# Designing a minibinder against a HigA-family antidote protein

The target was an addiction module antidote protein of the HigA family, from Verrucomicrobiae; the sequence may represent just one domain.

Target sequence: MNLKTNPAAGLIHDELEARGIAASRAAEGMHIPRSRLSDIFGGRKGVSVDTALRIERYLGISASLLMRLQADFDLSKATREKGAELKRTIKPLTV

Starting minibinder, 85 residues: SEERRRRRKLKWALIRLLMLIYKRAEDPEITEIAEKILKHVLSDGDFEEAAKIFLENAEKLLKFIEKNGLPVEKFKEILKAFREA

Here is the predicted structure of the unmutated complex.
């Protein structure tokens, strides 16, 4: 599946918007820098395990779900960037 | 517009339902369905593909929702909206 943007970032953003919570207030409540949320929403950073746990505590969003969405995005991006080269250079193991 | 507002409310309802399903499901089949729909809604904005996957798996999702005491009425509202679109 080709993921154009990070769905973990999208989930966090949509939940804050749906609840009417400003990103600055959420960052304060989670004890993280405001720039971390800005970077996540801007696509400059992924969601780390530490941040996922803080989001789970603050918003109730499953940290496991956030990490799965993040991993799928990372894999989608890496497949687009490296997939052809890996296919050319690494041969599948024959049984 | 009115349709854009309805689409946004439907999107949020779908996301909330899928998060409830994900939280309660231990079955990988159910969690994979929920994650796939979420990815379409949250990443590429392909709401039509999300609806297709939801409809293709509606029976499995409904059985899970009923078994686990999740909001059947909300599921049916979303299902109706997708069938009419």
């Amino acid at each position: 599946m080709n993921l154009k943007t990070n769905p973990a970032a999208g989930l966090i953003h949509d939940e804050l918007e749906a609840r009417g919570i400003a990103a600055s207030r959420a960052a304060e409540g989670m004890h993280i820098p405001r720039s971390r949320l800005s970077d996540i929403f801007g696509g400059r950073k992924g969601v780390s395990v530490d941040t996922a746990l803080r989001i789970e505590r603050y918003l109730g969003i499953s940290a496991s779900l956030l990490m799965r969405l993040q991993a799928d995005f990372d894999l989608s991006k890496a497949t687009r960037e490296k997939g052809a080269e890996l296919k050319r250079t690494i041969k599948p193991l024959t049984v | 517009s009115e349709e854009r507002r309805r689409r946004r409310k439907l999107k949020w309802a779908l996301i909330r339902l899928l998060m409830l399903i994900y939280k309660r499901a231990e079955d990988p089949e159910i969690t994979e369905i929920a994650e796939k729909i979420l990815k379409h809604v949250l990443s590429d904005g392909d709401f039509e593909e999300a609806a297709k996957i939801f409809l293709e798996n509606a029976e499995k999702l409904l059985k899970f929702i009923e078994k686990n005491g999740l909001p059947v009425e909300k599921f049916k509202e979303i299902l109706k909206a997708f069938r009419e679109a």

The site comprised the target's N-terminal loop (Met1 to Thr5), a helical stretch from Pro7 to Ala18, and a loop and helix from Ile61 to Asp72. The binder faced it with helices 1 and 2.

All structures and binding outcomes here were computed, and none was measured. Each step made one or more swaps in the binder and was compared with the working design, the best so far.

## The target's N-terminal loop and neighboring helices

The first step, M19Q + S43G, left predicted affinity about the same, so the starting sequence remained the working design. On binder helix 1, Met19 had packed against target Leu11 and Glu15, whereas Gln19 hydrogen-bonded to Glu15. On helix 2, Gly43 only grazed target Thr5. Binder Lys23 and Asp44 gained hydrogen bonds to the target's Gly60 backbone and Thr5, respectively.

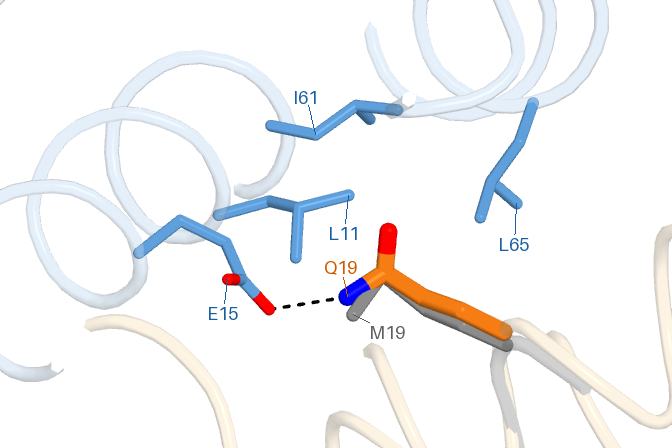
M19Q near target Leu11, Glu15, Ile61 and Leu65, with the old side chain gray, the new one orange and target residues blue. In every panel, a dashed line is a polar contact in that particular model; a bond that most other predictions lack is treated as absent in the text.

With S43G alone, predicted affinity was lower. Binder Ser43 had rested against target Leu3 and Pro7 and hydrogen-bonded to the backbone of Lys4 and Thr5. Glycine, lacking the hydroxyl, kept only a faint contact with Thr5. Gln19 may therefore have offset this loss in the previous step.

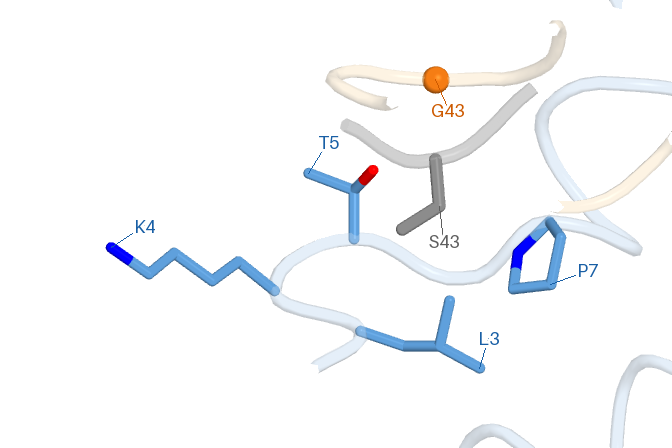
S43G beside target Leu3, Lys4, Thr5 and Pro7.

Y22L + L42H was strongly disfavored by the calculation, which found no reliable binding arrangement. Binder Tyr22 had hydrogen-bonded to target Ser64 and Arg68 and lain against Leu65 and Arg68, while binder Leu42 had packed on Pro7 and Leu11. Losing the aromatic ring or putting polar histidine against a nonpolar patch could each have been responsible.

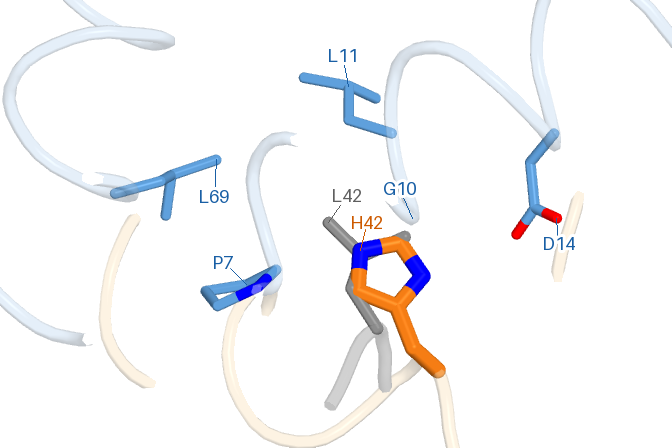
L42H overlaid on the earlier pose, near target Pro7, Gly10 and Leu11.

D44N had a positive predicted effect and entered the working design. Binder Asp44 had hardly reached target Asn2 and Lys4, but Asn44 hydrogen-bonded to the backbone of both. An amide can donate as well as accept hydrogen bonds, which probably suited this loop better than a carboxylate did.

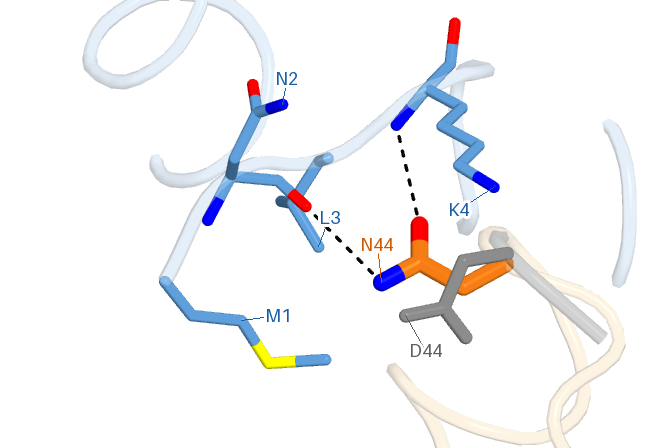
D44N alongside target Met1, Asn2, Leu3 and Lys4.

## Around target Leu65 and Arg68

Predicted affinity decreased sharply with K11E + L38F. Binder Lys11 had formed a salt bridge with target Asp14, and Glu11 made no lasting contact. Phe38 met target Leu65 as Leu38 had, but binder Met19 lost its packing on Ile61, and Tyr22 its packing on Arg68. The bulkier ring may have displaced its neighbors, though the charge reversal could also have mattered.

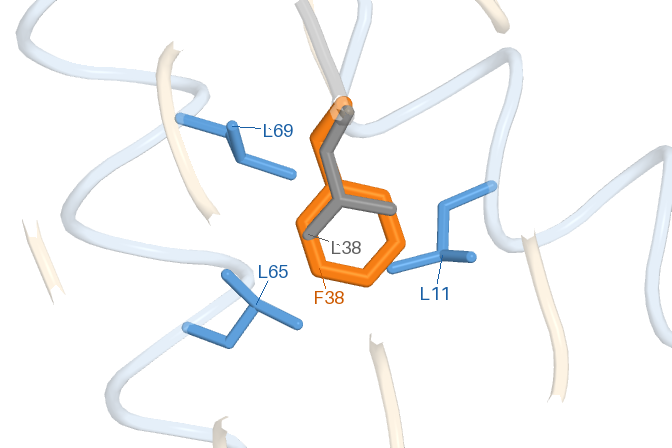
L38F among target Leu11, Leu65 and Leu69.

For E35D + L42I, the predicted effect was strongly negative, and the binder's placement became uncertain. Binder Glu35 had paired with target Arg68, and Leu42 had covered Pro7 and Leu11. Both swaps looked conservative, yet aspartate has less reach than glutamate, and isoleucine branches closer to the backbone than leucine. Either difference might have spoiled the fit.

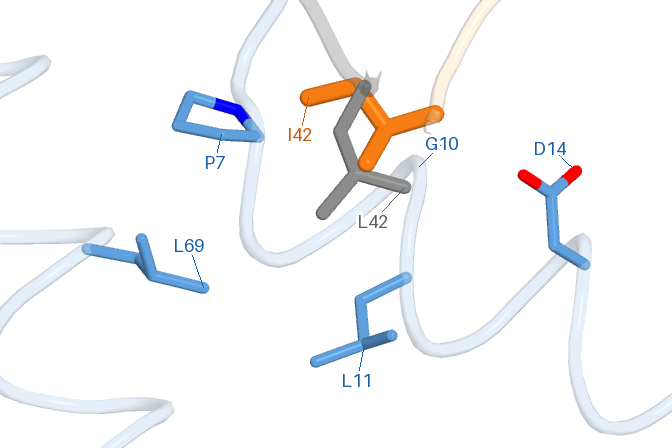
L42I near target Pro7, Gly10, Leu11 and Leu69.

Y22W + E35A was favored by the calculation, and both swaps were carried forward. Binder Trp22 hydrogen-bonded to target Ser64 and spread across Ser64, Leu65 and Arg68. Ala35 gave up the salt bridge to Arg68 but also removed a negative charge near target Asp72. Binder Glu32 took over the pairing with Arg68, although Lys39 now lay close to that like charge. Broader ring packing and reduced acidic repulsion were both plausible contributors.

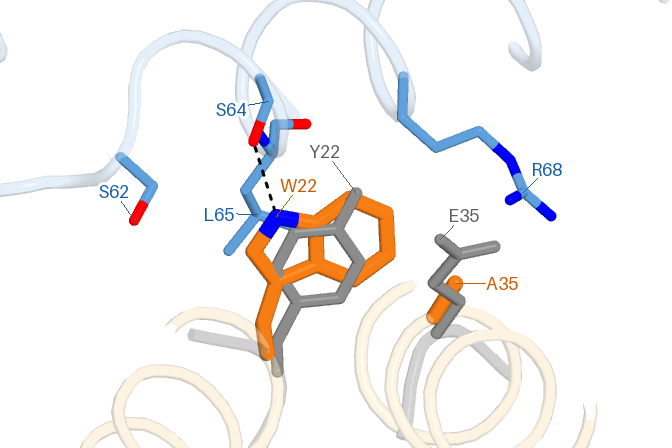
Y22W + E35A with target Ser62, Ser64, Leu65 and Arg68.

With W22F + K23I, predicted affinity was much lower, and no dependable complex emerged. Phenylalanine could not donate the hydrogen bond that binder Trp22 had made to target Ser64, and it offered less surface. Binder Lys23 had only brushed Ser62, making position 22 the likelier cause, though it was not tested alone.

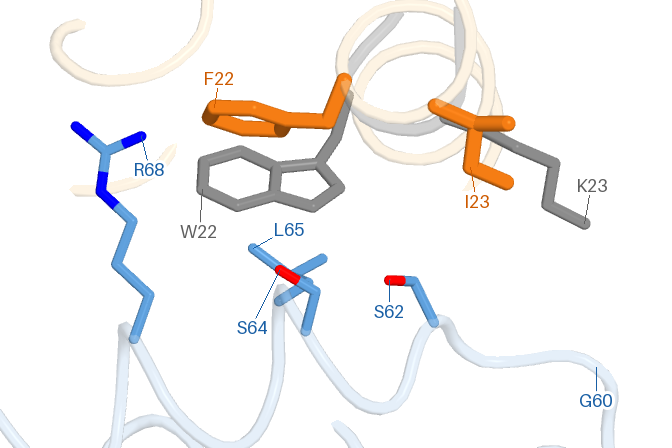
W22F + K23I near target Gly60, Ser62, Ser64, Leu65 and Arg68.

L38N produced a large decrease in predicted affinity. Binder Leu38 had packed against target Leu65, whereas Asn38 scarcely reached Leu65 or Leu69, and binder Met19 lost contact with Glu15. A short, polar side chain was probably a poor partner for these leucines.

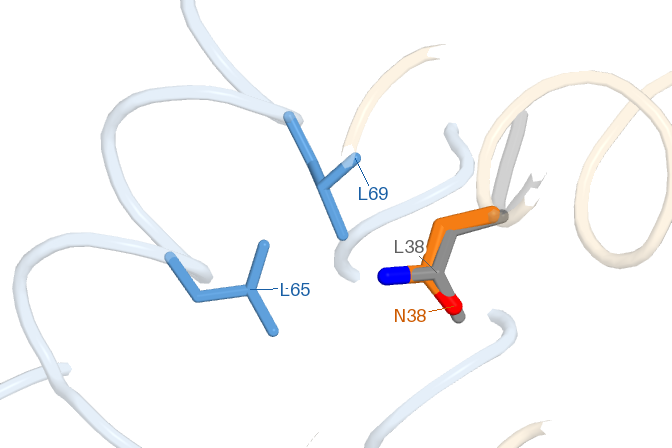
L38N opposite target Leu65 and Leu69.

## Binder helix 2 across the target's N-terminus

The calculation heavily disfavored K39N and could not place the binder with confidence. Binder Lys39 had stretched along target Met1, Leu3 and Asp72, forming a salt bridge with Asp72. Asparagine lacked both the charge and the length, and this step could not separate the two.

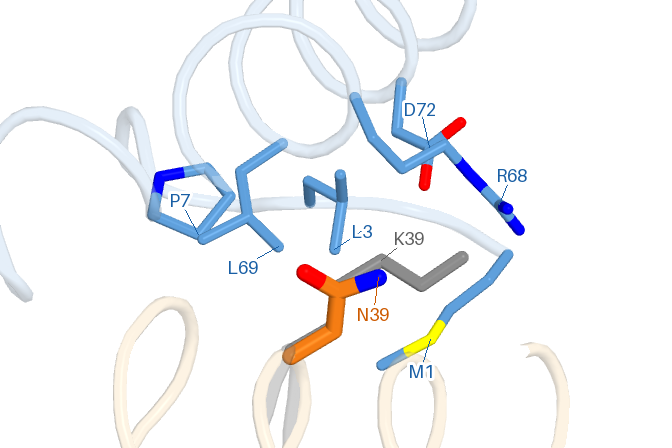
K39N superimposed on the earlier pose, near target Met1, Leu3, Arg68 and Asp72.

S43L had a negative predicted effect. Binder Leu43 packed on target Met1 but lost serine's hydrogen bonds to the loop, and Asn44 lost its bonds to Asn2 and Lys4. New packing of binder Lys39 on Pro7 and Leu69 did not compensate. The larger side chain seemed to disturb the loop's close approach.

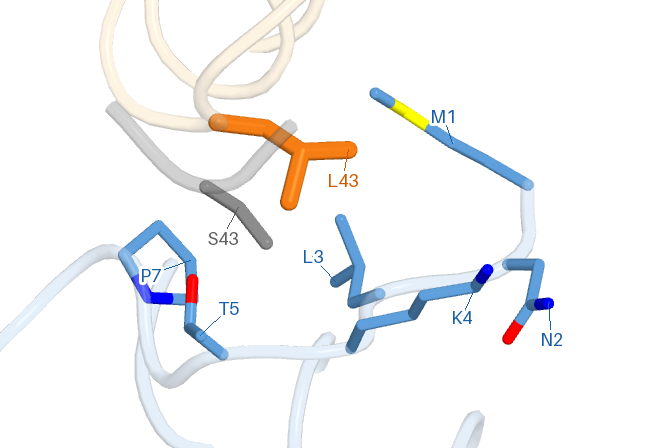
S43L beside target Met1 through Thr5 and Pro7.

Predicted affinity was far lower for R16A + L42V + S43E, with no trustworthy bound arrangement. Binder Arg16 had formed a salt bridge with target Glu15, despite lying near target Arg19, and alanine could not do so. Valine shortened the side chain facing Pro7 and Leu11, while glutamate put bulk and charge against the loop. Any of these could have contributed.

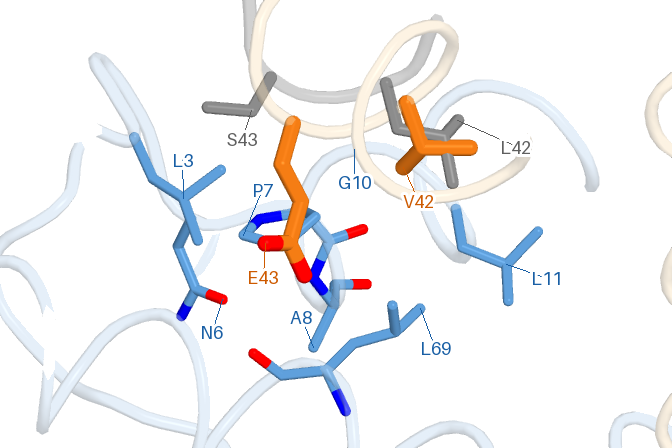
S43E and L42V laid onto the earlier pose, near target Leu3, Pro7, Gly10 and Leu11.

E32M + L42F also decreased predicted affinity greatly, leaving the complex ill-defined. Methionine removed the charge that binder Glu32 had offered target Arg68, and phenylalanine may have been too large beside Pro7 and Leu11. Leu42 again changed in company, so its own importance remained an inference.

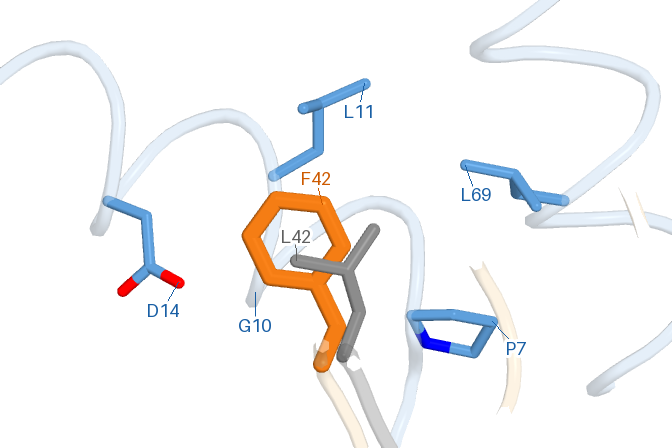
L42F placed on the earlier pose, near target Pro7, Gly10, Leu11 and Leu69.

S43G, now in a design containing Trp22, Ala35 and Asn44, had a roughly neutral predicted effect and was not kept. This time binder Gly43 held target Thr5 through backbone hydrogen bonding, while Leu42 gained packing on Gly10 and Asn44 on Leu3. These contacts apparently made up for the missing serine side chain, showing how a swap's cost can depend on its surroundings.

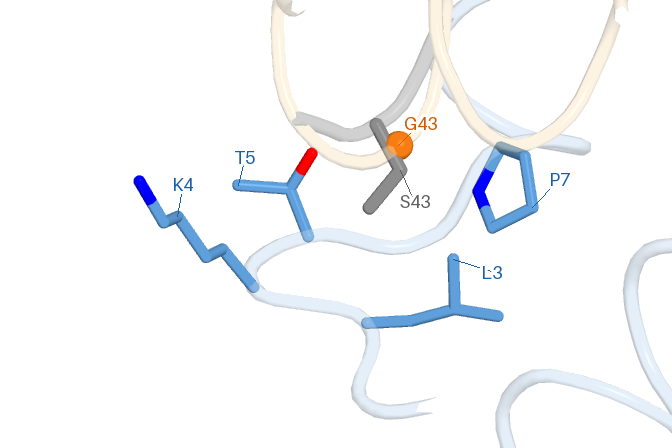
S43G with target Leu3, Lys4, Thr5 and Pro7.

K11F + K39E left predicted affinity essentially unchanged and was not adopted. Binder Phe11 lost the salt bridge to target Asp14, and Met19 lost its packing on Glu15. Glu39 faced the like charge of Asp72, yet kept lysine's packing and added Pro7 and Leu69. Set beside K39N, this suggested that length mattered more than charge at position 39.

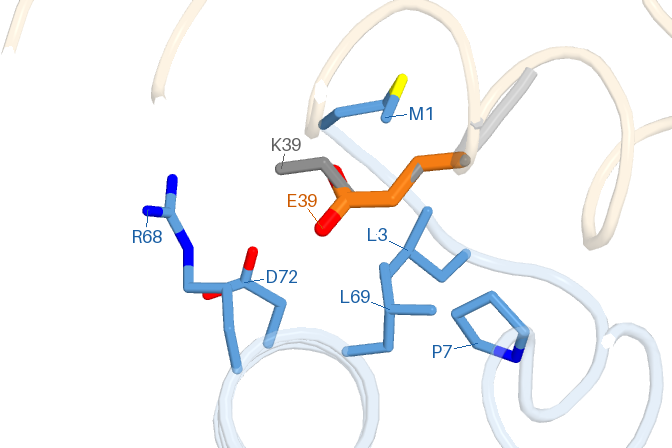
K39E among target Met1, Leu3, Pro7, Leu69 and Asp72.

The calculation neither favored nor disfavored H40Y, so His40 stayed. Both binder rings packed on target Met1, and tyrosine's extra size found no new partner.

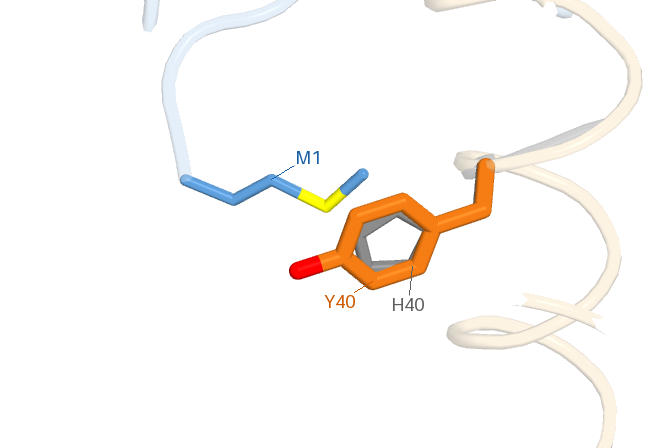
H40Y next to target Met1.

## The charged flanks and the N-terminal loop

Predicted affinity increased with W12R + E32D + S43G, and all three swaps joined the working design. Binder Trp12 had packed on target Glu17 and Ala18; Arg12 kept Ala18 and took over the Asp14 salt bridge from Lys11. Asp32 preserved the pairing with Arg68, against which binder Ala35 now packed. Gly43 repeated its backbone bonding to Thr5, again with added packing by Leu42 and Asn44. Binder Met19 lost contact with Glu15, and Arg16 no longer sat near target Arg19. Since S43G alone had been neutral, the other swaps probably contributed, individually or in combination with it.

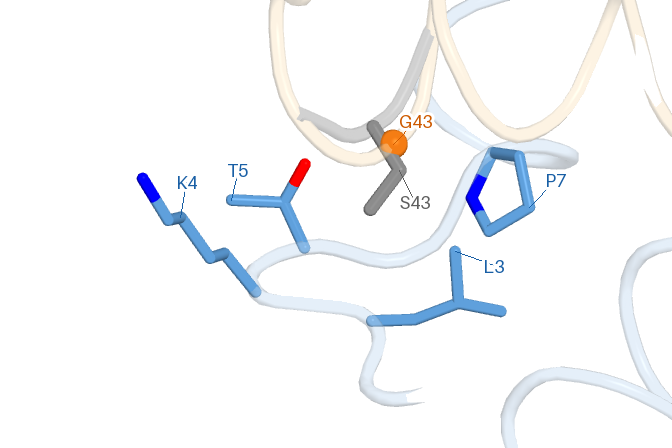
S43G against target Leu3, Lys4, Thr5 and Pro7.

K23R + A35E + G43V had a strongly negative predicted effect. Binder Arg23 merely skimmed target Gly60. Glu35 regained its salt bridge to Arg68, along with its unfavorable proximity to Asp72. Val43 packed on Pro7 but lost the backbone bonding to Thr5. Binder Trp22 also lost its hydrogen bond to Ser64, and Leu42 its contact with Gly10. Crowding at the loop was a plausible cause, but no swap was isolated.

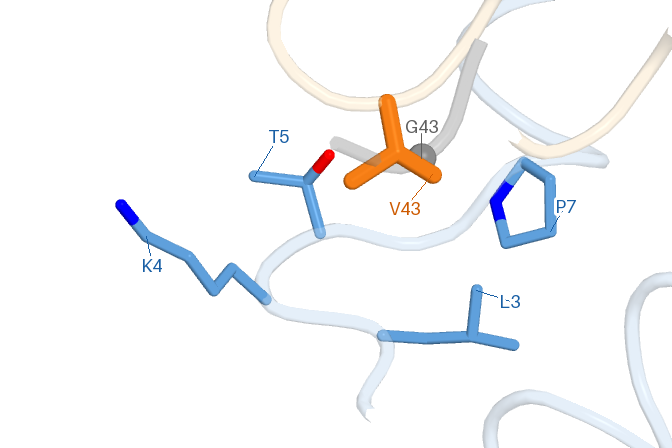
G43V beside target Leu3, Lys4, Thr5 and Pro7.

## The whole interface

The best design carried W12R + Y22W + E32D + E35A + S43G + D44N. Its predicted affinity was much higher than the start's, and its interface was modelled with confidence.

Final sequence: SEERRRRRKLKRALIRLLMLIWKRAEDPEITDIAAKILKHVLGNGDFEEAAKIFLENAEKLLKFIEKNGLPVEKFKEILKAFREA

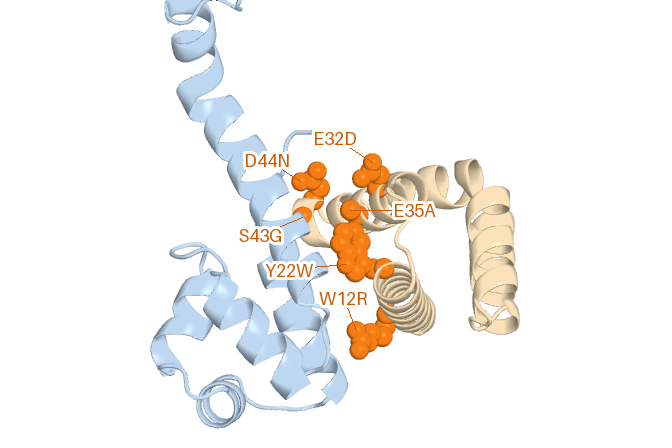
The final complex, with the target pale blue, the binder pale orange and side chains that differ from the start as orange spheres.

The predictions favored a nonpolar center, with binder Leu38 on target Leu65, Leu42 on Pro7, Gly10 and Leu11, and Met19 on Leu11 and Ile61. Beside it, they favored a large aromatic hydrogen-bond donor at binder position 22, facing Ser64. Position 39 appeared to need a long side chain reaching Met1 and Leu3, while either histidine or tyrosine served at 40.

At the target's N-terminal loop, the preferred pairing was a small binder residue at 43 with asparagine at 44, both hydrogen-bonding to the loop. On the flanks, the best model matched binder Arg12 and Arg16 to target Asp14 and Glu15, and binder Asp32 to Arg68, with a small, neutral residue at 35.

The predictions argued against short polar residues at 38 or 39 and bulk at 43. Every variant that replaced Leu42, or put leucine or phenylalanine at 22, was also strongly disfavored, though always alongside other swaps.